A glutamate on a beta strand stood out in a site otherwise rich in lysine and arginine. The site belonged to an endosialidase from Eubacteriales, possibly a single domain of it.

Target sequence: MAIVKEGIILENDNTLSFGDYIRADKLKVEDFKVNDDTYKVRTHKEVTRLSKDGTLVLETVPGATVHNFKVGDKIITFSMEGNGGTQVTLELEPGFHYSVYVDDVNLGKIKANLSGKINFSVELSERPQDIKIEKHL

Starting minibinder, 64 residues: MLTEEDKEKVFKLARRYNSEFKSISDFDLYGYYKDNGSFTAYVRSKIDGQEFPVYYDKDWDDDD

Co-folded model of the target and the binder:
């Protein structure tokens, strides 16, 4: 797996890959359309940000590359690579509790706030780590 | 050091992460990193205790 030089691509399995944490220069993609949705990406070494139709979906500080971002009914999966300790903000459904797994290790259970956001930390490297977010009903 | 203008930007941007914020008094600003034309502010919500970074870049966030 490698960085996403285009800023964002649609993979053959219809998942999204985005972010280029290696670049020093800012990269901005404004109008990446998938069906009826419009995505924006802003990425470089200090941040990777994905917005969908004007709403923040995922952000990392510092920057990261996100691979195969897939949103299911109860499970969100993707992998990430980056350069060290990284804060991740992710949009989920407001008020639900979710379990966060990194390489199958349960990091704990967290409640999405009223904007649907959770925040968690992960230690990234160039070897991608698998992230799973699982909704509790 | 973040200016008062910077703190206003932190408040406006922080609402992306928690829409319940009504003023800068709804969170603590417990750290920051500032570079030429950008900053990261570290926010702790007084409403729910959630901690998150707020990233600002003039070329991205002033276009809104």
């Amino acid at each position: 797996m490698a960085i996403v030089k285009e800023g964002i691509i649609l993979e053959n399995d219809n998942t999204l890959s985005f972010g280029d944490y290696i670049r020093a220069d800012k990269l901005k993609v404004e109008d990446f359309k998938v069906n009826d949705d419009t995505y924006k990406v802003r990425t470089h070494k200090e941040v990777t940000r994905l917005s969908k139709d004007g709403t923040l979906v995922l952000e990392t500080v510092p920057g990261a590359t996100v691979h195969n971002f897939k949103v299911g009914d109860k499970i969100i999966t993707f992998s990430m690579e980056g350069n060290g300790g990284t804060q991740v903000t992710l949009e989920l459904e407001p008020g639900f509790h979710y379990s966060v797994y990194v390489d199958d290790v349960n990091l704990g259970k967290i409640k999405a706030n009223l904007s649907g956001k959770i925040n968690f930390s992960v230690e990234l490297s160039e070897r991608p780590q698998d992230i799973k977010i699982e909704k509790h009903l | 050091m973040l200016t008062e203008e910077d703190k206003e930007k932190v408040f406006k941007l922080a609402r992306r992460y928690n829409s319940e914020f009504k003023s800068i008094s709804d969170f603590d600003l417990y750290g920051y990193y500032k570079d030429n034309g950008s900053f990261t502010a570290y926010v702790r919500s007084k409403i729910d205790g959630q901690e998150f970074p707020v990233y600002y870049d003039k070329d991205w966030d002033d276009d809104d």

All structures and effects on binding described here were computed predictions, and none was measured.

At the start, binder Y17, on the first helix, lay against that glutamate, target E59, and against target L56 and T89. The binder's third strand, including Q50, F52, P53 and Y55, ran along the target's strands. Binder W60 sat against target K26, K28, R42, T43, H44 and V47, with nearby aspartates pairing with the target's basic residues. Each mutant was built on the best design so far and compared with it.

A first pass, on R16->K with F52->V, seemed to hurt predicted binding. Binder R16 had made a backbone hydrogen bond to target K117 while sitting near the like charge of target R49, and the lysine only grazed target S115 and K117. The valine hardly reached target N119, where the phenylalanine ring had rested. Either loss could have outweighed any relief from repulsion.

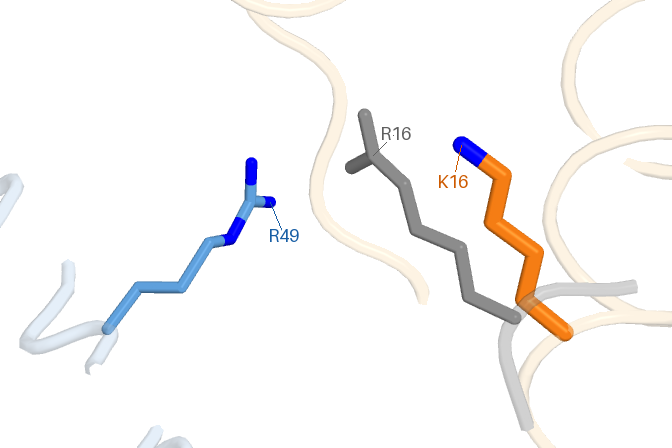
R16->K beside target R49, with the old side chain in gray, the new one in orange and the target in blue. Only one of the repeated predictions is pictured each time, with dashes for its possible hydrogen bonds; the description keeps to bonds found in a majority of the models.

The mutant Y17->R with W60->Q, assessed against the target, showed a large loss in predicted affinity. It could not be placed reliably, so its contacts were unknown. Two broad aromatic surfaces had gone at once, the tyrosine over target L56, E59 and T89 and the tryptophan around target H44 and V47, and their effects could not be separated.

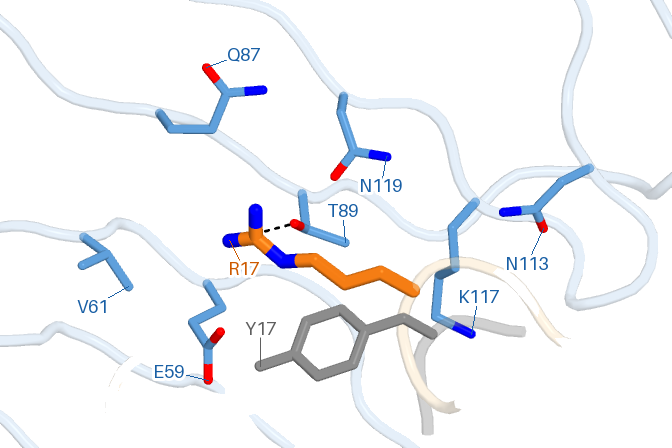
Y17->R with target E59, V61, Q87, T89, N113, K117 and N119.

For N18->Y with Q50->G, the predicted call was reduced binding. The tyrosine settled against target N113, which the asparagine had only brushed. Glycine, having no side chain, gave up the glutamine's hydrogen bonds to target N113 and the backbone of target K117, and may also have loosened the binder's strand. The salt bridge from binder D61 to target R49 disappeared too.

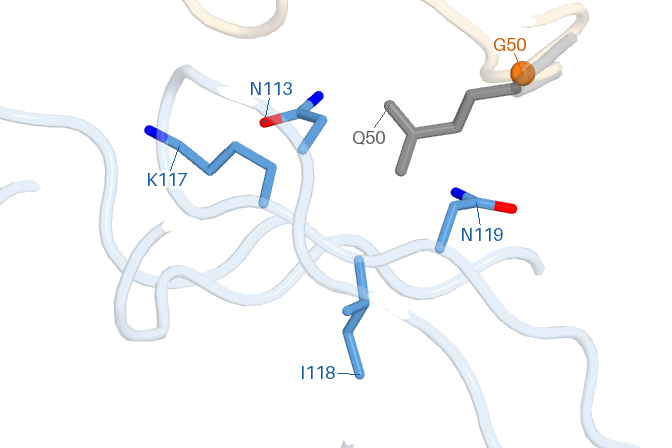
Q50->G with target N113, K117, I118 and N119.

Against the target, E20->R with D61->A was predicted to perform worse than the best design so far. The arginine leaned on target L114 as the glutamate had, but alanine could not replace the aspartate's salt bridge to target R49. Although binder D63 found target R42, both edits made the binder less negative, which plausibly suited this basic surface poorly.

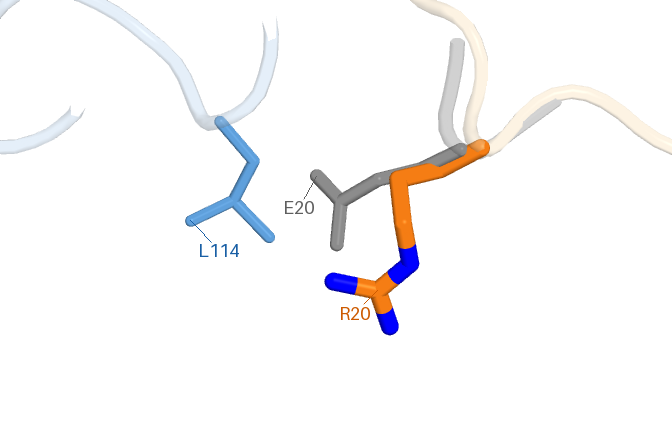
E20->R beside target L114.

Modelled engagement of the target waned with D57->P and D59->I. Both aspartates had formed salt bridges with target K26, whereas the proline made no lasting contact and the isoleucine only skimmed that lysine. Binder W60 also slipped off target K26 and R42, suggesting that the acids helped seat it. New hydrogen bonds to target E46 did not make up the difference.

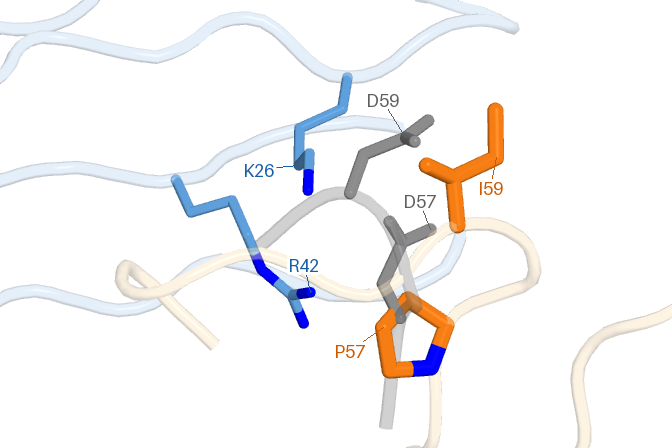
D59->I and D57->P with target K26 and R42.

When R16->Q, Y55->K and D57->Y were tried, computed binding dropped sharply. No trustworthy arrangement of the complex emerged. Binder Y55 had hydrogen-bonded to target H44 and covered target E46 and V47. A lysine there, together with the loss of the acid facing target K26, probably traded good packing for repulsion near target R49.

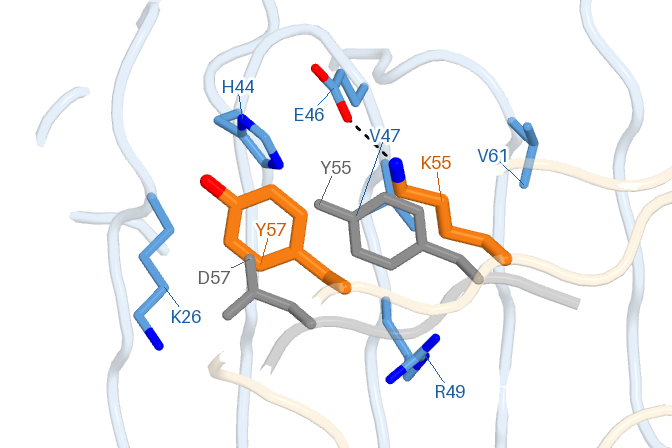
Y55->K and D57->Y with target K26, H44, E46, V47, R49 and V61.

A quick look at E51->G with D61->Y suggested harm to predicted binding. Binder position 51 had little contact with target N119 before or after, yet neighbouring Q50 lost its hydrogen bonds to target N113 and K117, perhaps because glycine made the strand more flexible. The tyrosine gave up the salt bridge to target R49 and found no steady partner.

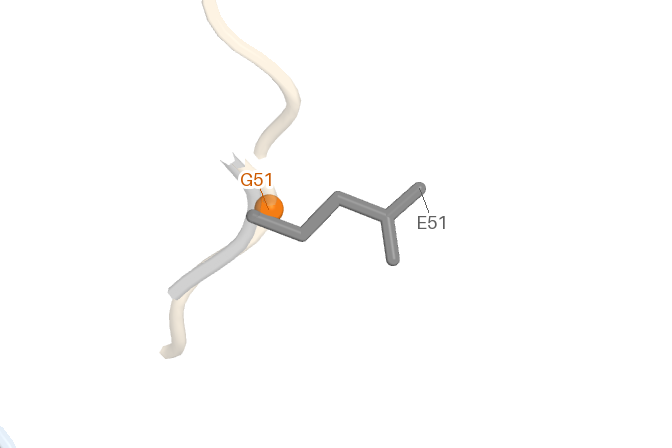
E51->G, with no target residue close enough to be drawn.

The mutant E20->V with Y55->M came back with a large loss in computed affinity. Its position on the target was uncertain. The glutamate had rested on target L114, and the tyrosine had met target H44, E46 and V47. Methionine is hydrophobic but offers neither a flat ring nor a hydroxyl, which may explain the loss, though the valine could have contributed.

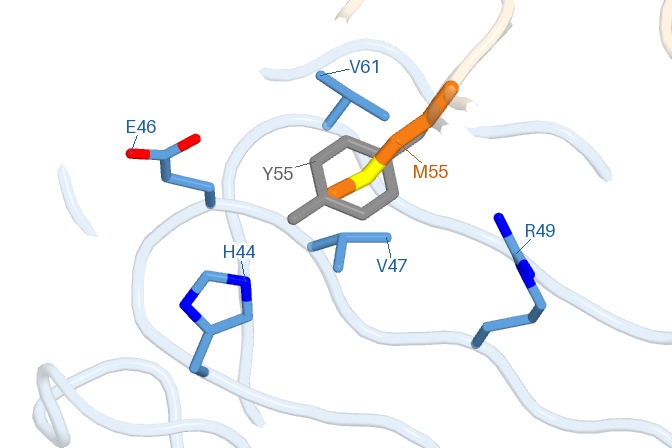
Y55->M with target H44, E46, V47, R49 and V61.

Next came T40->K, F52->M and D59->N, and the predicted call was greatly reduced binding. The lysine lay more fully against target V61 than the threonine had. However, methionine kept only a glancing contact with target N119, and neutral asparagine lost the salt bridge to target K26. These changes fitted the direction of the result but did not clearly explain its size.

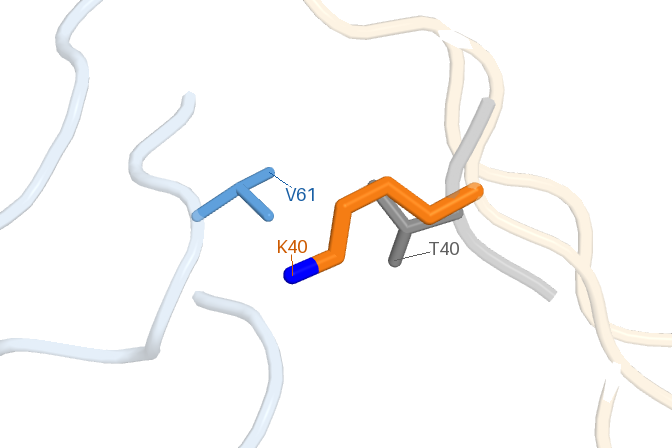
T40->K beside target V61.

Against the target, T40->F with W60->S was expected to perform far worse than the best design so far. The binder found no dependable placement. The threonine had been only marginally in contact with target V61, while the tryptophan had covered a patch far too broad for serine. Both mutants lacking W60 had now lost their placement, pointing to it as an anchor, although neither changed it alone.

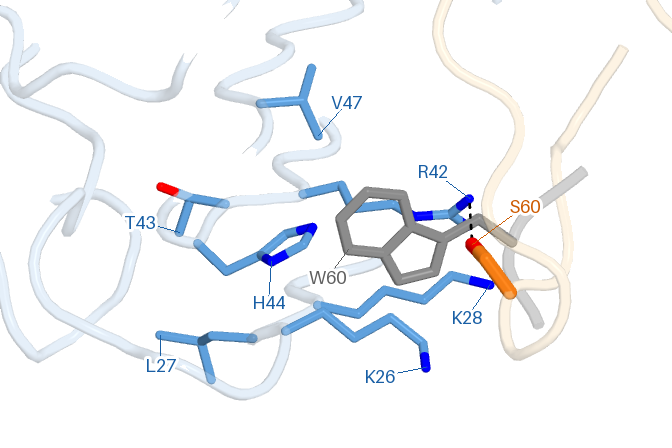
W60->S with target K26, L27, K28, R42, T43, H44 and V47.

Predicted engagement fell away steeply with E20->N and Y55->E. Again the complex could not be modelled with confidence. Glutamate removed the ring from target V47 and would have put a negative charge near target E46. Positive, neutral and negative replacements for binder Y55 had all fared similarly, so the missing ring seemed the likeliest common cause, though each came with other edits.

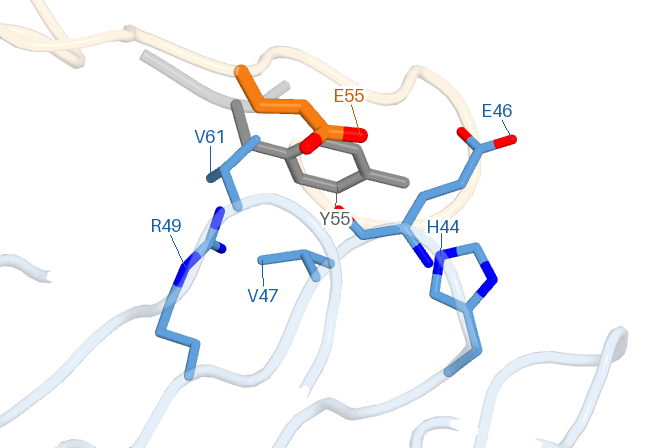
Y55->E with target H44, E46, V47, R49 and V61.

With N18->H, D57->E and D61->K, modelled binding dropped. The histidine gained a hydrogen bond to target N113 and contact with target K117, and the longer glutamate kept the salt bridge to target K26 while reaching target H44. But the lysine forfeited the pairing with target R49, and binder Y17 came away from target E59 and T89. The losses apparently outweighed the gains.

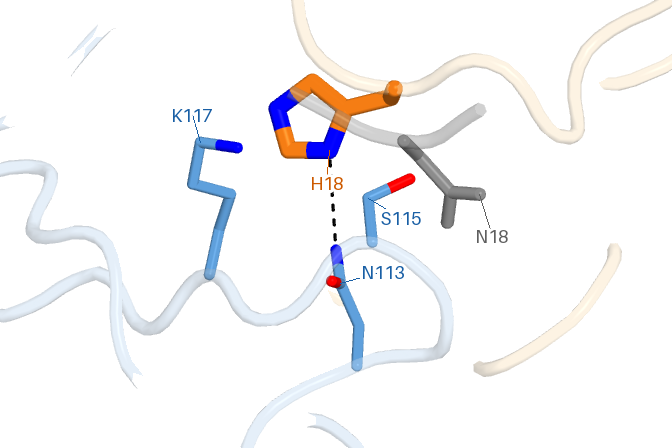
N18->H with target N113, S115 and K117.

A pass on Y17->D with Y55->F seemed to weaken predicted binding. The aspartate left target L56, E59 and T89 and paired with target K117, as might be expected of a short acid repelled by E59. Phenylalanine lost the hydrogen bond to target H44 but kept contact with target V47 and the backbone bond to target R49. The binder could still be placed, consistent with the ring mattering at position 55. The starting design remained the best design so far.

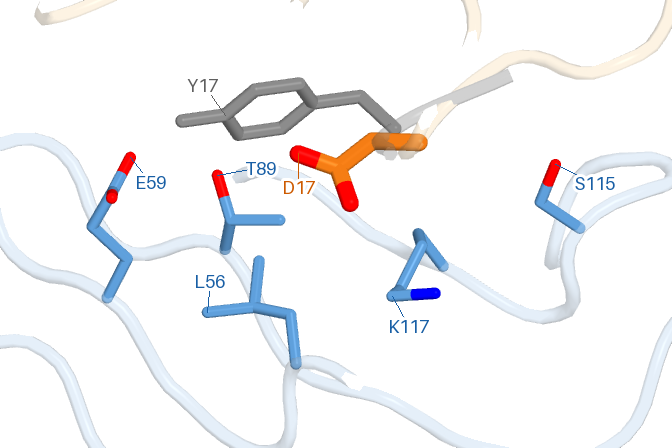
Y17->D with target L56, E59, T89, S115 and K117.

The mutant Y17->K, G37->L and K58->P, assessed against the target, showed a gain in predicted affinity. The lysine kept the tyrosine's contacts with target L56 and T89, replaced the hydrogen bond to target E59 with a salt bridge, and hydrogen-bonded to T89. A long hydrocarbon stem with a positive tip appeared to suit this spot. Binder positions 37 and 58 had no steady target contact before or after, but could have helped by shaping the fold. All three edits were carried forward.

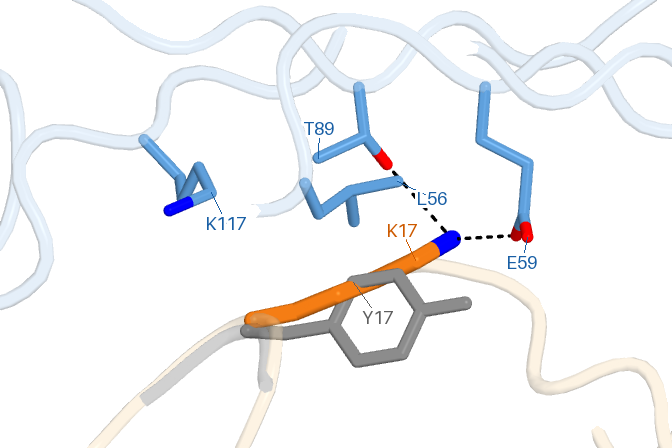
Y17->K with target L56, E59, T89 and K117.

For D6->E with P53->A, the predicted call was enhanced binding. Alanine sat against target V61 and Q87 as proline had, binder position 6 stayed off the interface, and binder K17 added close contact with target E59. The contacts explained little. Alanine may have eased the strand by restoring a backbone NH, and glutamate generally suits a helix better than aspartate. Both edits were kept.

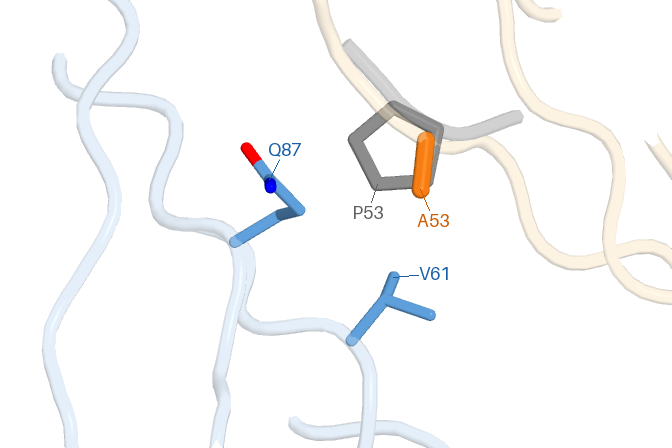
P53->A with target V61 and Q87.

Against the target, F11->L with Q50->D was predicted to outperform the best design so far. The glutamine had by then shifted to hydrogen-bond with target N119 and the backbone of target K111. The shorter aspartate both hydrogen-bonded to N119 and nestled against it, and its charge may have suited the nearby target lysines. Binder position 11 made no steady target contact either way, while binder N18 and Y42 closed on target N113 and Q87, respectively. Both edits were retained, their shares unresolved.

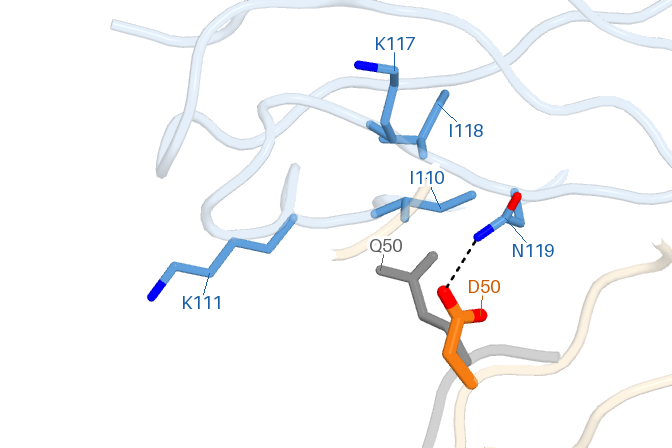
Q50->D with target I110, K111, K117, I118 and N119.

Computed engagement weakened greatly with R16->K and D50->E. The glutamate kept a hydrogen bond to target N119 but no longer lay snugly against it, perhaps because of its extra length. The lysine left the vicinity of target R49 and only brushed target L56 and K117. Such modest shifts did not account for so large a loss, though every mutant replacing binder R16 had fared worse.

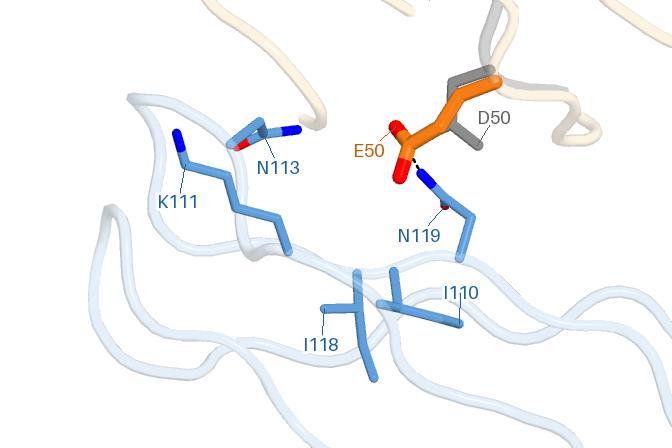
D50->E with target I110, K111, N113, I118 and N119.

When A53->K, D59->S and D61->R were tried, predicted binding fell sharply. No reliable complex was obtained. The lysine probably crowded the space by target V61 and Q87, while the other edits removed the acids paired with target K26 and R49 and would have set a positive charge against the latter.

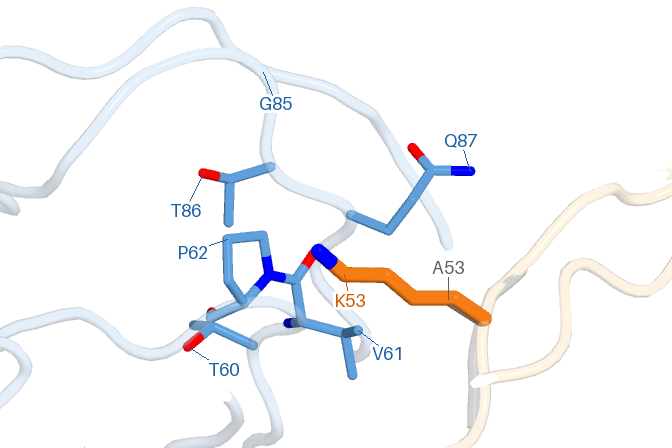
A53->K laid onto the earlier design's pose, with target T60, V61, P62, G85, T86 and Q87.

The best design overall carried D6->E, F11->L, Y17->K, G37->L, Q50->D, P53->A and K58->P. It was predicted to bind far better than the start, with a confidently modelled interface.

Final sequence: MLTEEEKEKVLKLARRKNSEFKSISDFDLYGYYKDNLSFTAYVRSKIDGDEFAVYYDPDWDDDD

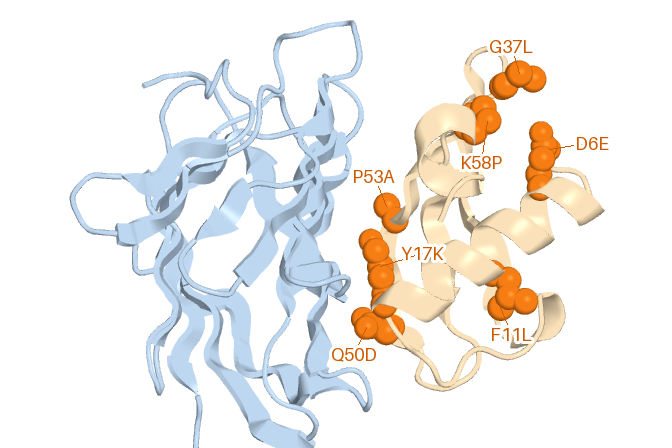
The whole final complex, with the target in pale blue, the binder in pale orange and the side chains that differ from the start as orange spheres.

Because edits always came in groups, the preferences at single positions remained inferences. The predictions favored two aromatic anchors on the binder: Y55 against target H44, E46 and V47, and W60 across target K26, R42, T43, H44 and V47. Around them they favored acids, at binder positions 57 and 59 for target K26 and at 61 for target R49. Elsewhere on the binder they favored lysine at 17 to pair with target E59, a small residue at 53 over target V61 and Q87, and aspartate at 50 with phenylalanine at 52 against target N119. They also favored keeping binder R16, despite the like charge nearby, and binder E20 on target L114. They went against designs that removed either anchor's ring, neutralized or reversed those acids, put glycine in the third strand, or placed a long, positive side chain at binder position 53.